The target is a DUF739 family protein: MVQDMEFNYAQLRGFIIEHFGNIRNFSKFLGIGTTAVYERLGNKVPFTQREIDKVANQAIDRPLTADEVSALFFTHKVRKTV

The starting minibinder is: SVEEVAKEVFDKYGYLSGEELDEKIEEVLERYMGKAAIEHPEVFLEKYKKVKKLVLKEIKKKNNQ

Computed backbone of the complex, before any changes:
């Protein structure tokens, strides 16, 4: 039984630092508030398809591959056995 | 501490409101937290809510004087 669909955004956080420098620049790129970005990274609110698509096609000087998109946005947290 | 962040925001930016005040809260809190903000977004959100509550309380208190 799947108990939690939360995502591990460690790679996305690194991508943001590398290509945008900080959360504020990334939030401006997405067209959403800085607090809204923190809500997404903290698994309070999901990234929308439009937001993911914008990163995939516009964040750097080439489209991201499907594997890159998967790594940034769809890496699931693994539930640890107690 | 959230109290130190709230004091700085109120002292420097307490004349602001709405989106402009929110942006200053975010900026000051990010500066105090450094790397911890992006590494622990849930902690940032907790502290942001506490800081904003304290700042708005002090603004309301000043306006009632």
């Amino acid at each position: 039984m799947v108990q939690d669909m939360e995502f591990n955004y460690a790679q996305l956080r690194g991508f943001i630092i590398e290509h945008f420098g900080n959360i504020r620049n990334f939030s401006k790129f997405l067209g959403i508030g800085t607090t809204a970005v923190y809500e997404r990274l903290g698994n309070k609110v999901p990234f929308t398809q439009r937001e993911i698509d914008k990163v995939a096609n516009q964040a750097i000087d080439r489209p991201l591959t499907a594997d890159e998109v998967s790594a940034l946005f769809f890496t699931h947290k693994v539930r640890k056995t107690v | 501490s959230v109290e130190e962040v709230a004091k700085e925001v109120f002292d420097k930016y307490g004349y602001l409101s709405g989106e402009e005040l929110d942006e200053k809260i975010e900026e000051v809190l990010e500066r105090y937290m450094g790397k911890a903000a992006i590494e622990h977004p849930e902690v940032f959100l907790e502290k942001y809510k506490k800081v904003k509550k304290l700042v708005l309380k002090e603004i309301k208190k000043k306006n009632n004087q």

All structures and outcomes described here come from computation, and none from measurement.

The first mutant combines A36->E, I38->L, L45->V and Y48->F, and its predicted affinity is higher. Binder Y48 only grazes target T35, whereas F48 rests against it. Like the isoleucine before it, binder L38 lies against target R13, I17 and I23 and makes a backbone hydrogen bond to R13, though it loses target I16. Binder V45 keeps the contacts with target Y38 and E39, and position 36 has no stable partner before or after. A better nonpolar fit may explain the gain, but no single edit can be credited. This mutant becomes the parent sequence, the best design so far, on which further edits are made.

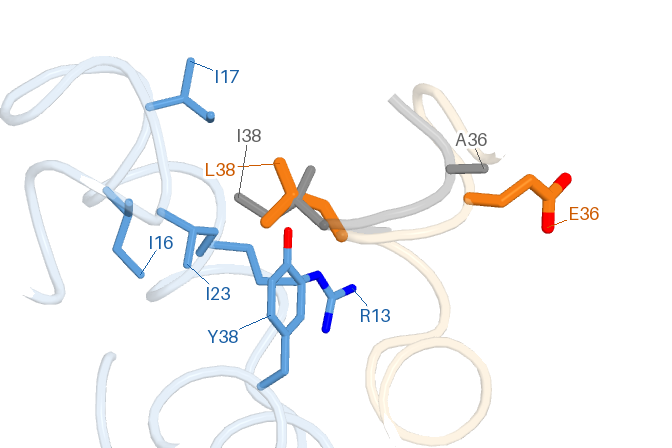
I38->L and A36->E are shown with old side chains in gray, new ones in orange, and target R13, I16, I17, I23 and Y38 in blue. In every panel, a dashed line is a polar contact in that particular model; a bond that most other predictions lack is treated as absent in the text.

With E27->D, E30->D, F44->Y and K49->F, predicted affinity is about the same. Binder D27 gains a salt bridge to target R24, and Y44 reaches target T35. However, the shortened D30 no longer lies against target Y38, keeping only its hydrogen bond. Gains and losses may cancel, and the parent sequence stays.

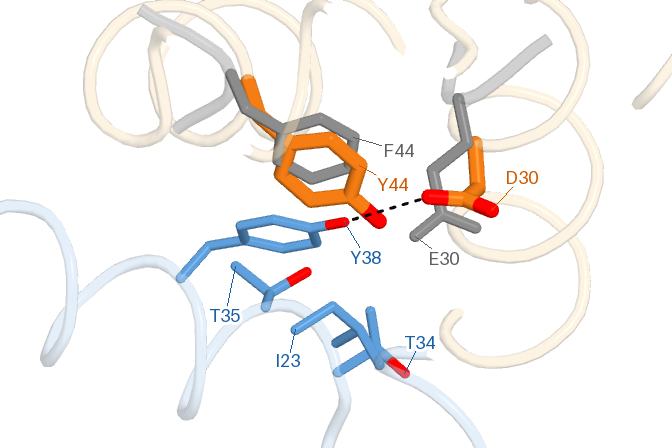
F44->Y and E30->D are shown with target I23, T34, T35 and Y38.

On its own, E27->D is expected to enhance affinity. The parent's glutamate only brushes target R24, while aspartate, one methylene shorter, forms a salt bridge with it. The same charge seems better placed, which suggests that the other edits of the previous mutant together offset a benefit. D27 joins the parent sequence.

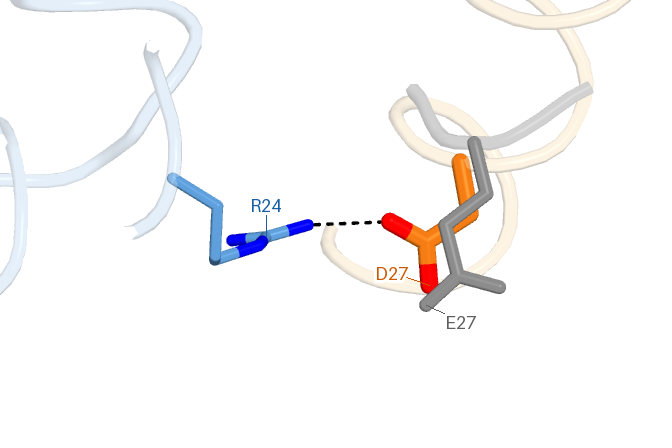
E27->D is shown with target R24.

Together, E30->D, A37->M, P41->F and F48->H are predicted to impair binding severely. In the parent, binder A37 and P41 both sit against target Y38, and P41 also meets target L41 and G42. The mutant cannot be placed reliably on the target, so its contacts are unknown, but bulky replacements for these small residues plausibly crowd the interface. The edits are dropped.

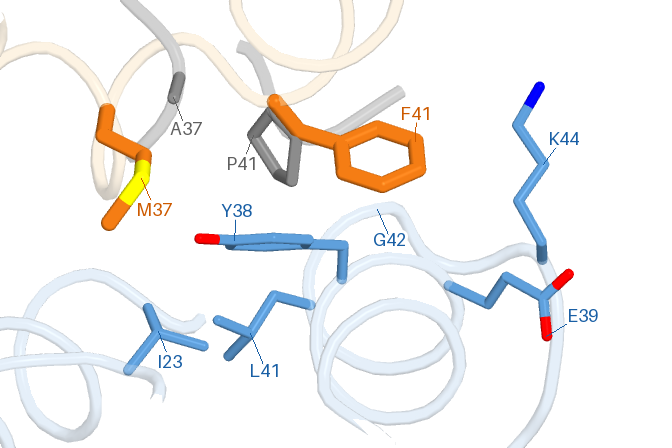
P41->F and A37->M appear with target residues including Y38, L41 and G42.

For D27->Q, E30->K, V45->W and K49->A, predicted affinity is much lower. No dependable model of the complex emerges. Q27 lacks the charge for the salt bridge to target R24, K30 replaces a hydrogen-bonding partner of target Y38, and W45 puts a large ring where valine fits. Any of these could be responsible, and none is kept.

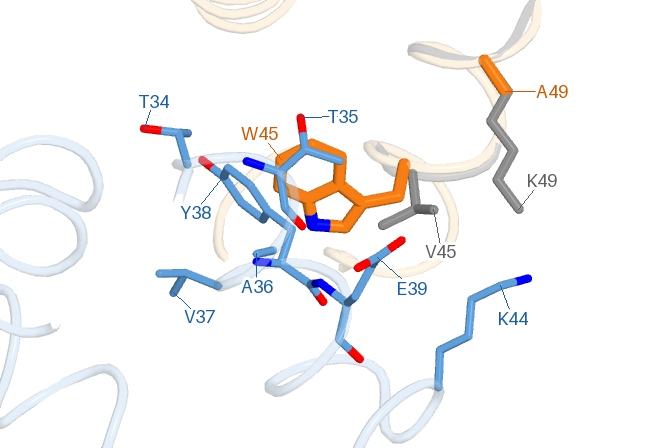
V45->W and K49->A are laid onto the parent's pose, with target residues including T35, Y38, E39 and K44.

The mutant carrying D27->E, E30->K, A37->P and F48->K underperforms badly in silico and is discarded. Its binding geometry is uncertain. It undoes the favorable aspartate, alters binder contacts with target Y38, and puts a charge where F48 meets target T35. Proline may also distort the binder's third helix.

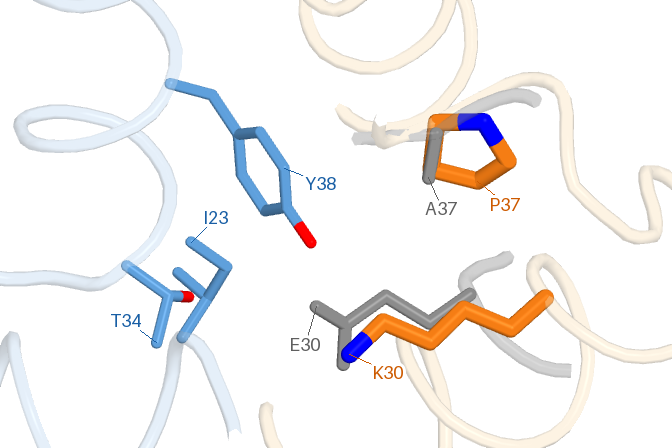
E30->K and A37->P are shown with target I23, T34 and Y38.

R31->K leaves predicted affinity essentially unchanged. Neither side chain has a lasting contact with the target, and the positive charge is conserved, so there is probably little to disturb. The parent sequence keeps R31.

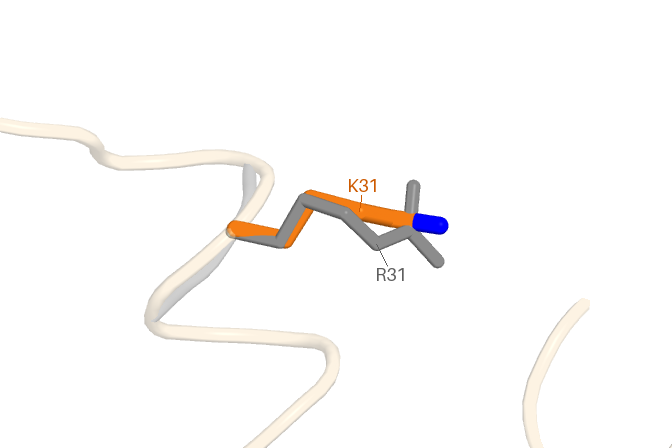
R31->K is shown, with no target residue near enough to draw.

L38->Y is expected to reduce affinity sharply. Leucine nestles against target R13, I17 and I23, whereas tyrosine makes only a backbone hydrogen bond to R13. Binder E23 also loses its backbone hydrogen bond to target R24. This patch, formed by isoleucines and an arginine, appears to suit a compact aliphatic side chain better than a long ring with a polar tip. L38 stays.

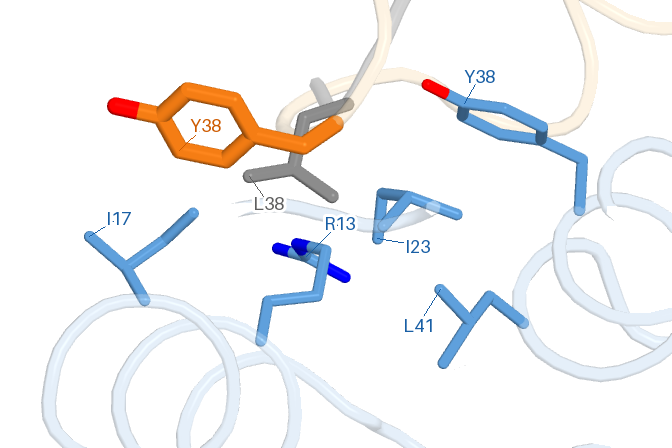
L38->Y appears with target R13, I17, I23, Y38 and L41.

D11->E makes no appreciable difference in silico. This position in the binder's first helix does not engage the target with either acid, and the parent sequence is unchanged.

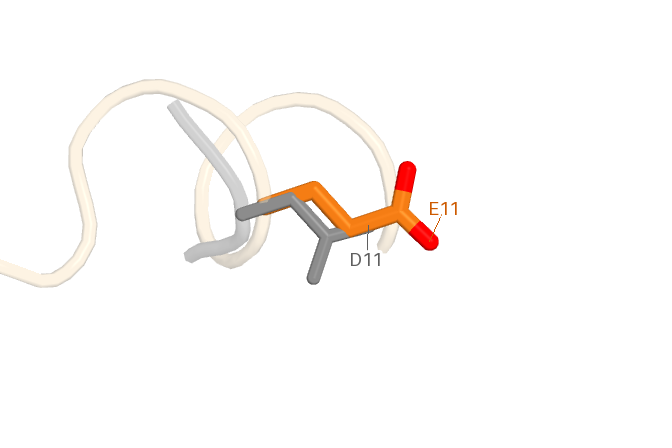
D11->E is shown, with no target residue within drawing range.

Predicted affinity is far lower with E23->Q, D27->T, F44->W and K49->P. Much of the hold on target R24 disappears: binder Q23 disengages, T27 offers a hydrogen bond in place of a salt bridge, and the unedited E26 loses its own salt bridge. Binder W44 adds a hydrogen bond to target T35, but E30 and V45 no longer press against target Y38. Removing acids near the arginine probably contributes, as may a proline in the binder's fourth helix. The mutant is set aside.

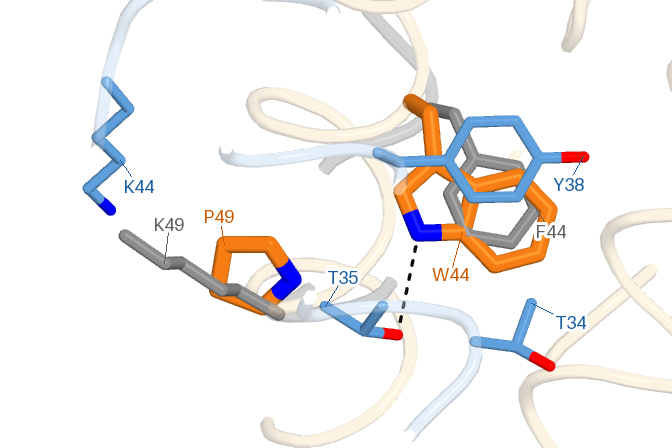
F44->W and K49->P are shown with target T34, T35, Y38 and K44.

Combining D27->V, P41->Y, E42->Y and F44->K is predicted to impair binding greatly. With no trustworthy complex, we must reason from the parent. Valine cannot form a salt bridge with target R24, Y41 may be too large for the proline's place, and binder K44 replaces an aromatic neighbor of target Y38. These edits go no further.

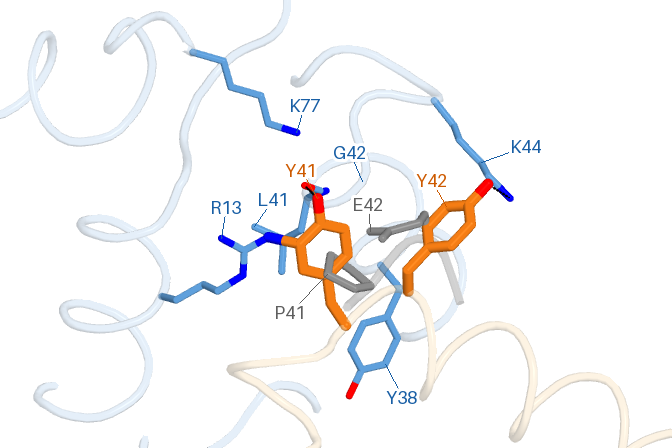
P41->Y and E42->Y appear with target residues including Y38, L41 and G42.

V45->D alone gives a much lower predicted affinity. Valine lies against target Y38 and E39, so aspartate would bring a negative charge beside a glutamate and remove a nonpolar contact. Repulsion and the cost of burying a charge are likely causes, although the mutant has no reliable bound structure to confirm this. V45 is retained.

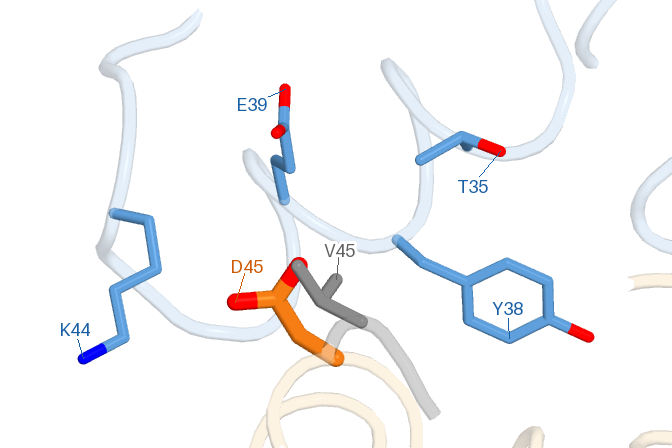
V45->D is shown with target T35, Y38, E39 and K44.

The set E19->K, P41->F, F44->Y and K62->M strongly underperforms in silico and is rejected. Its placement on the target is unresolved. Binder E19 and K62 make no regular target contact in the parent, and Y44 appears earlier in a neutral mutant. Suspicion therefore falls on the bulk of F41, though it is not tested alone.

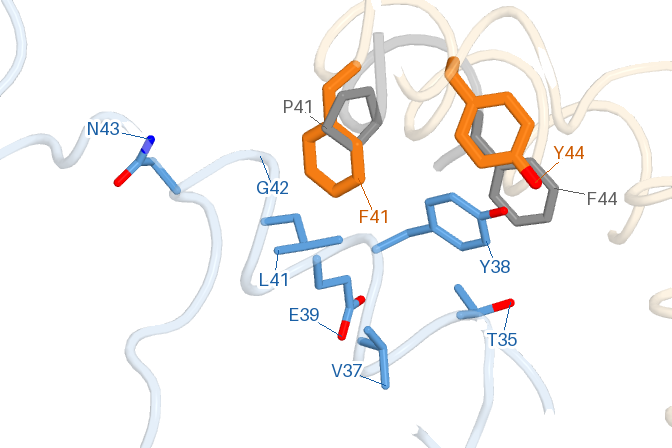
P41->F and F44->Y are overlaid on the parent's pose, with target residues including T35, Y38, L41 and G42.

D11->E, S17->E, D22->V and R31->K are together predicted to improve binding. None of these positions holds a stable contact with the target before or after, so the contacts do not explain the gain. D11->E and R31->K are each neutral alone, which points to the other two edits or to the combination. All four enter the parent sequence.

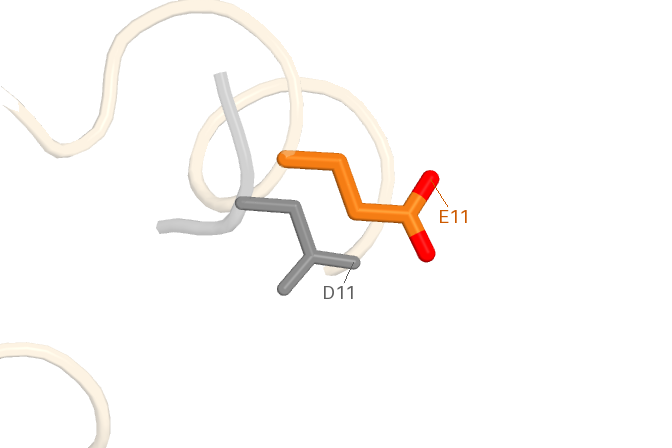
D11->E is shown, with no target residue close enough to appear.

E11->D, D27->E, V45->L and N63->K are expected to reduce affinity substantially. Binder E27 still forms a salt bridge with target R24, and L45 still touches target Y38 and E39, while positions 11 and 63 remain unengaged. The losses lie elsewhere: binder E23 no longer rests against target R24, nor F48 against target T35. The longer side chains at 27 and 45 may keep their own partners while displacing their neighbors. The parent sequence stands.

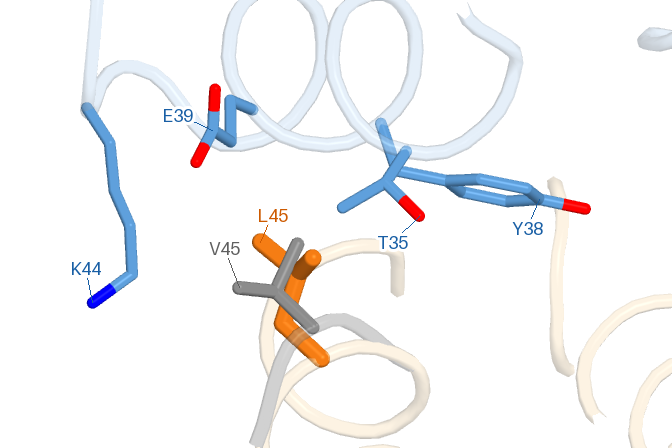
V45->L appears with target T35, Y38, E39 and K44.

With E23->Q, E26->P, E30->L and A37->R, predicted affinity is far lower. No credible binding mode is found. In the parent, binder E26 forms a salt bridge with target R24, touches target T34, and hydrogen bonds to both the backbone and side chain of target T35. Proline cannot reproduce that network and may bend the helix. In addition, the leucine side chain at 30 cannot hydrogen bond to target Y38, and R37 may crowd that ring. The edits are not adopted.

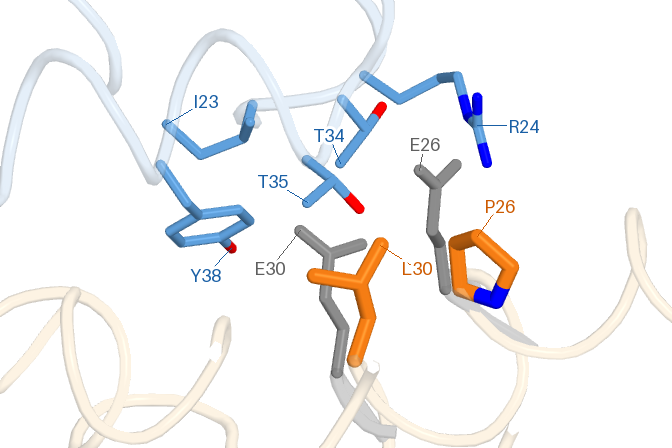
E26->P and E30->L are laid onto the parent's pose, with target I23, R24, T34, T35 and Y38.

P41->E is predicted to impair binding severely. Proline fits against target Y38, L41 and G42, while the mutant's contacts cannot be modelled with confidence. Since the mutants with phenylalanine or tyrosine here also fare poorly, the site seems to favor a small, uncharged residue, and proline's rigid backbone may matter too. P41 stays.

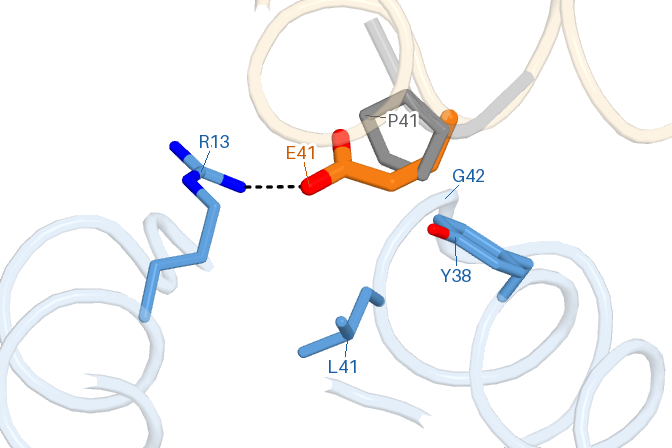
P41->E is shown with target R13, Y38, L41 and G42.

The best design carries D11->E, S17->E, D22->V, E27->D, R31->K, A36->E, I38->L, L45->V and Y48->F. It far outperforms the starting design in silico, and its interface is predicted with confidence.

Its sequence is: SVEEVAKEVFEKYGYLEGEELVEKIEDVLEKYMGKEALEHPEVFVEKFKKVKKLVLKEIKKKNNQ

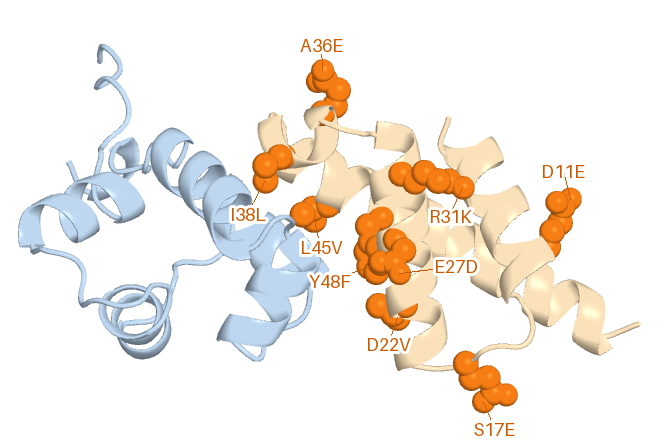
The whole final complex shows the target in pale blue, the binder in pale orange, and side chains that differ from the start as orange spheres.

Against this target, the predictions favor acidic binder residues around target R24: E23, E26, which also holds target T34 and T35, and aspartate in preference to glutamate at 27. They favor surrounding target Y38 with a hydrogen-bonding E30, small A37 and P41, aromatic F44 and compact, nonpolar V45. Binder L38 supplies an aliphatic side chain for target R13, I17 and I23, and binder F48 covers target T35.

The clearest things to avoid, each isolated by a single edit, are tyrosine at binder position 38, glutamate at 41 and aspartate at 45. With less certainty, the combined edits argue against removing the acids near target R24, enlarging binder positions 37, 41 or 45, placing lysine at 30, 44 or 48, and adding prolines to the interface helices.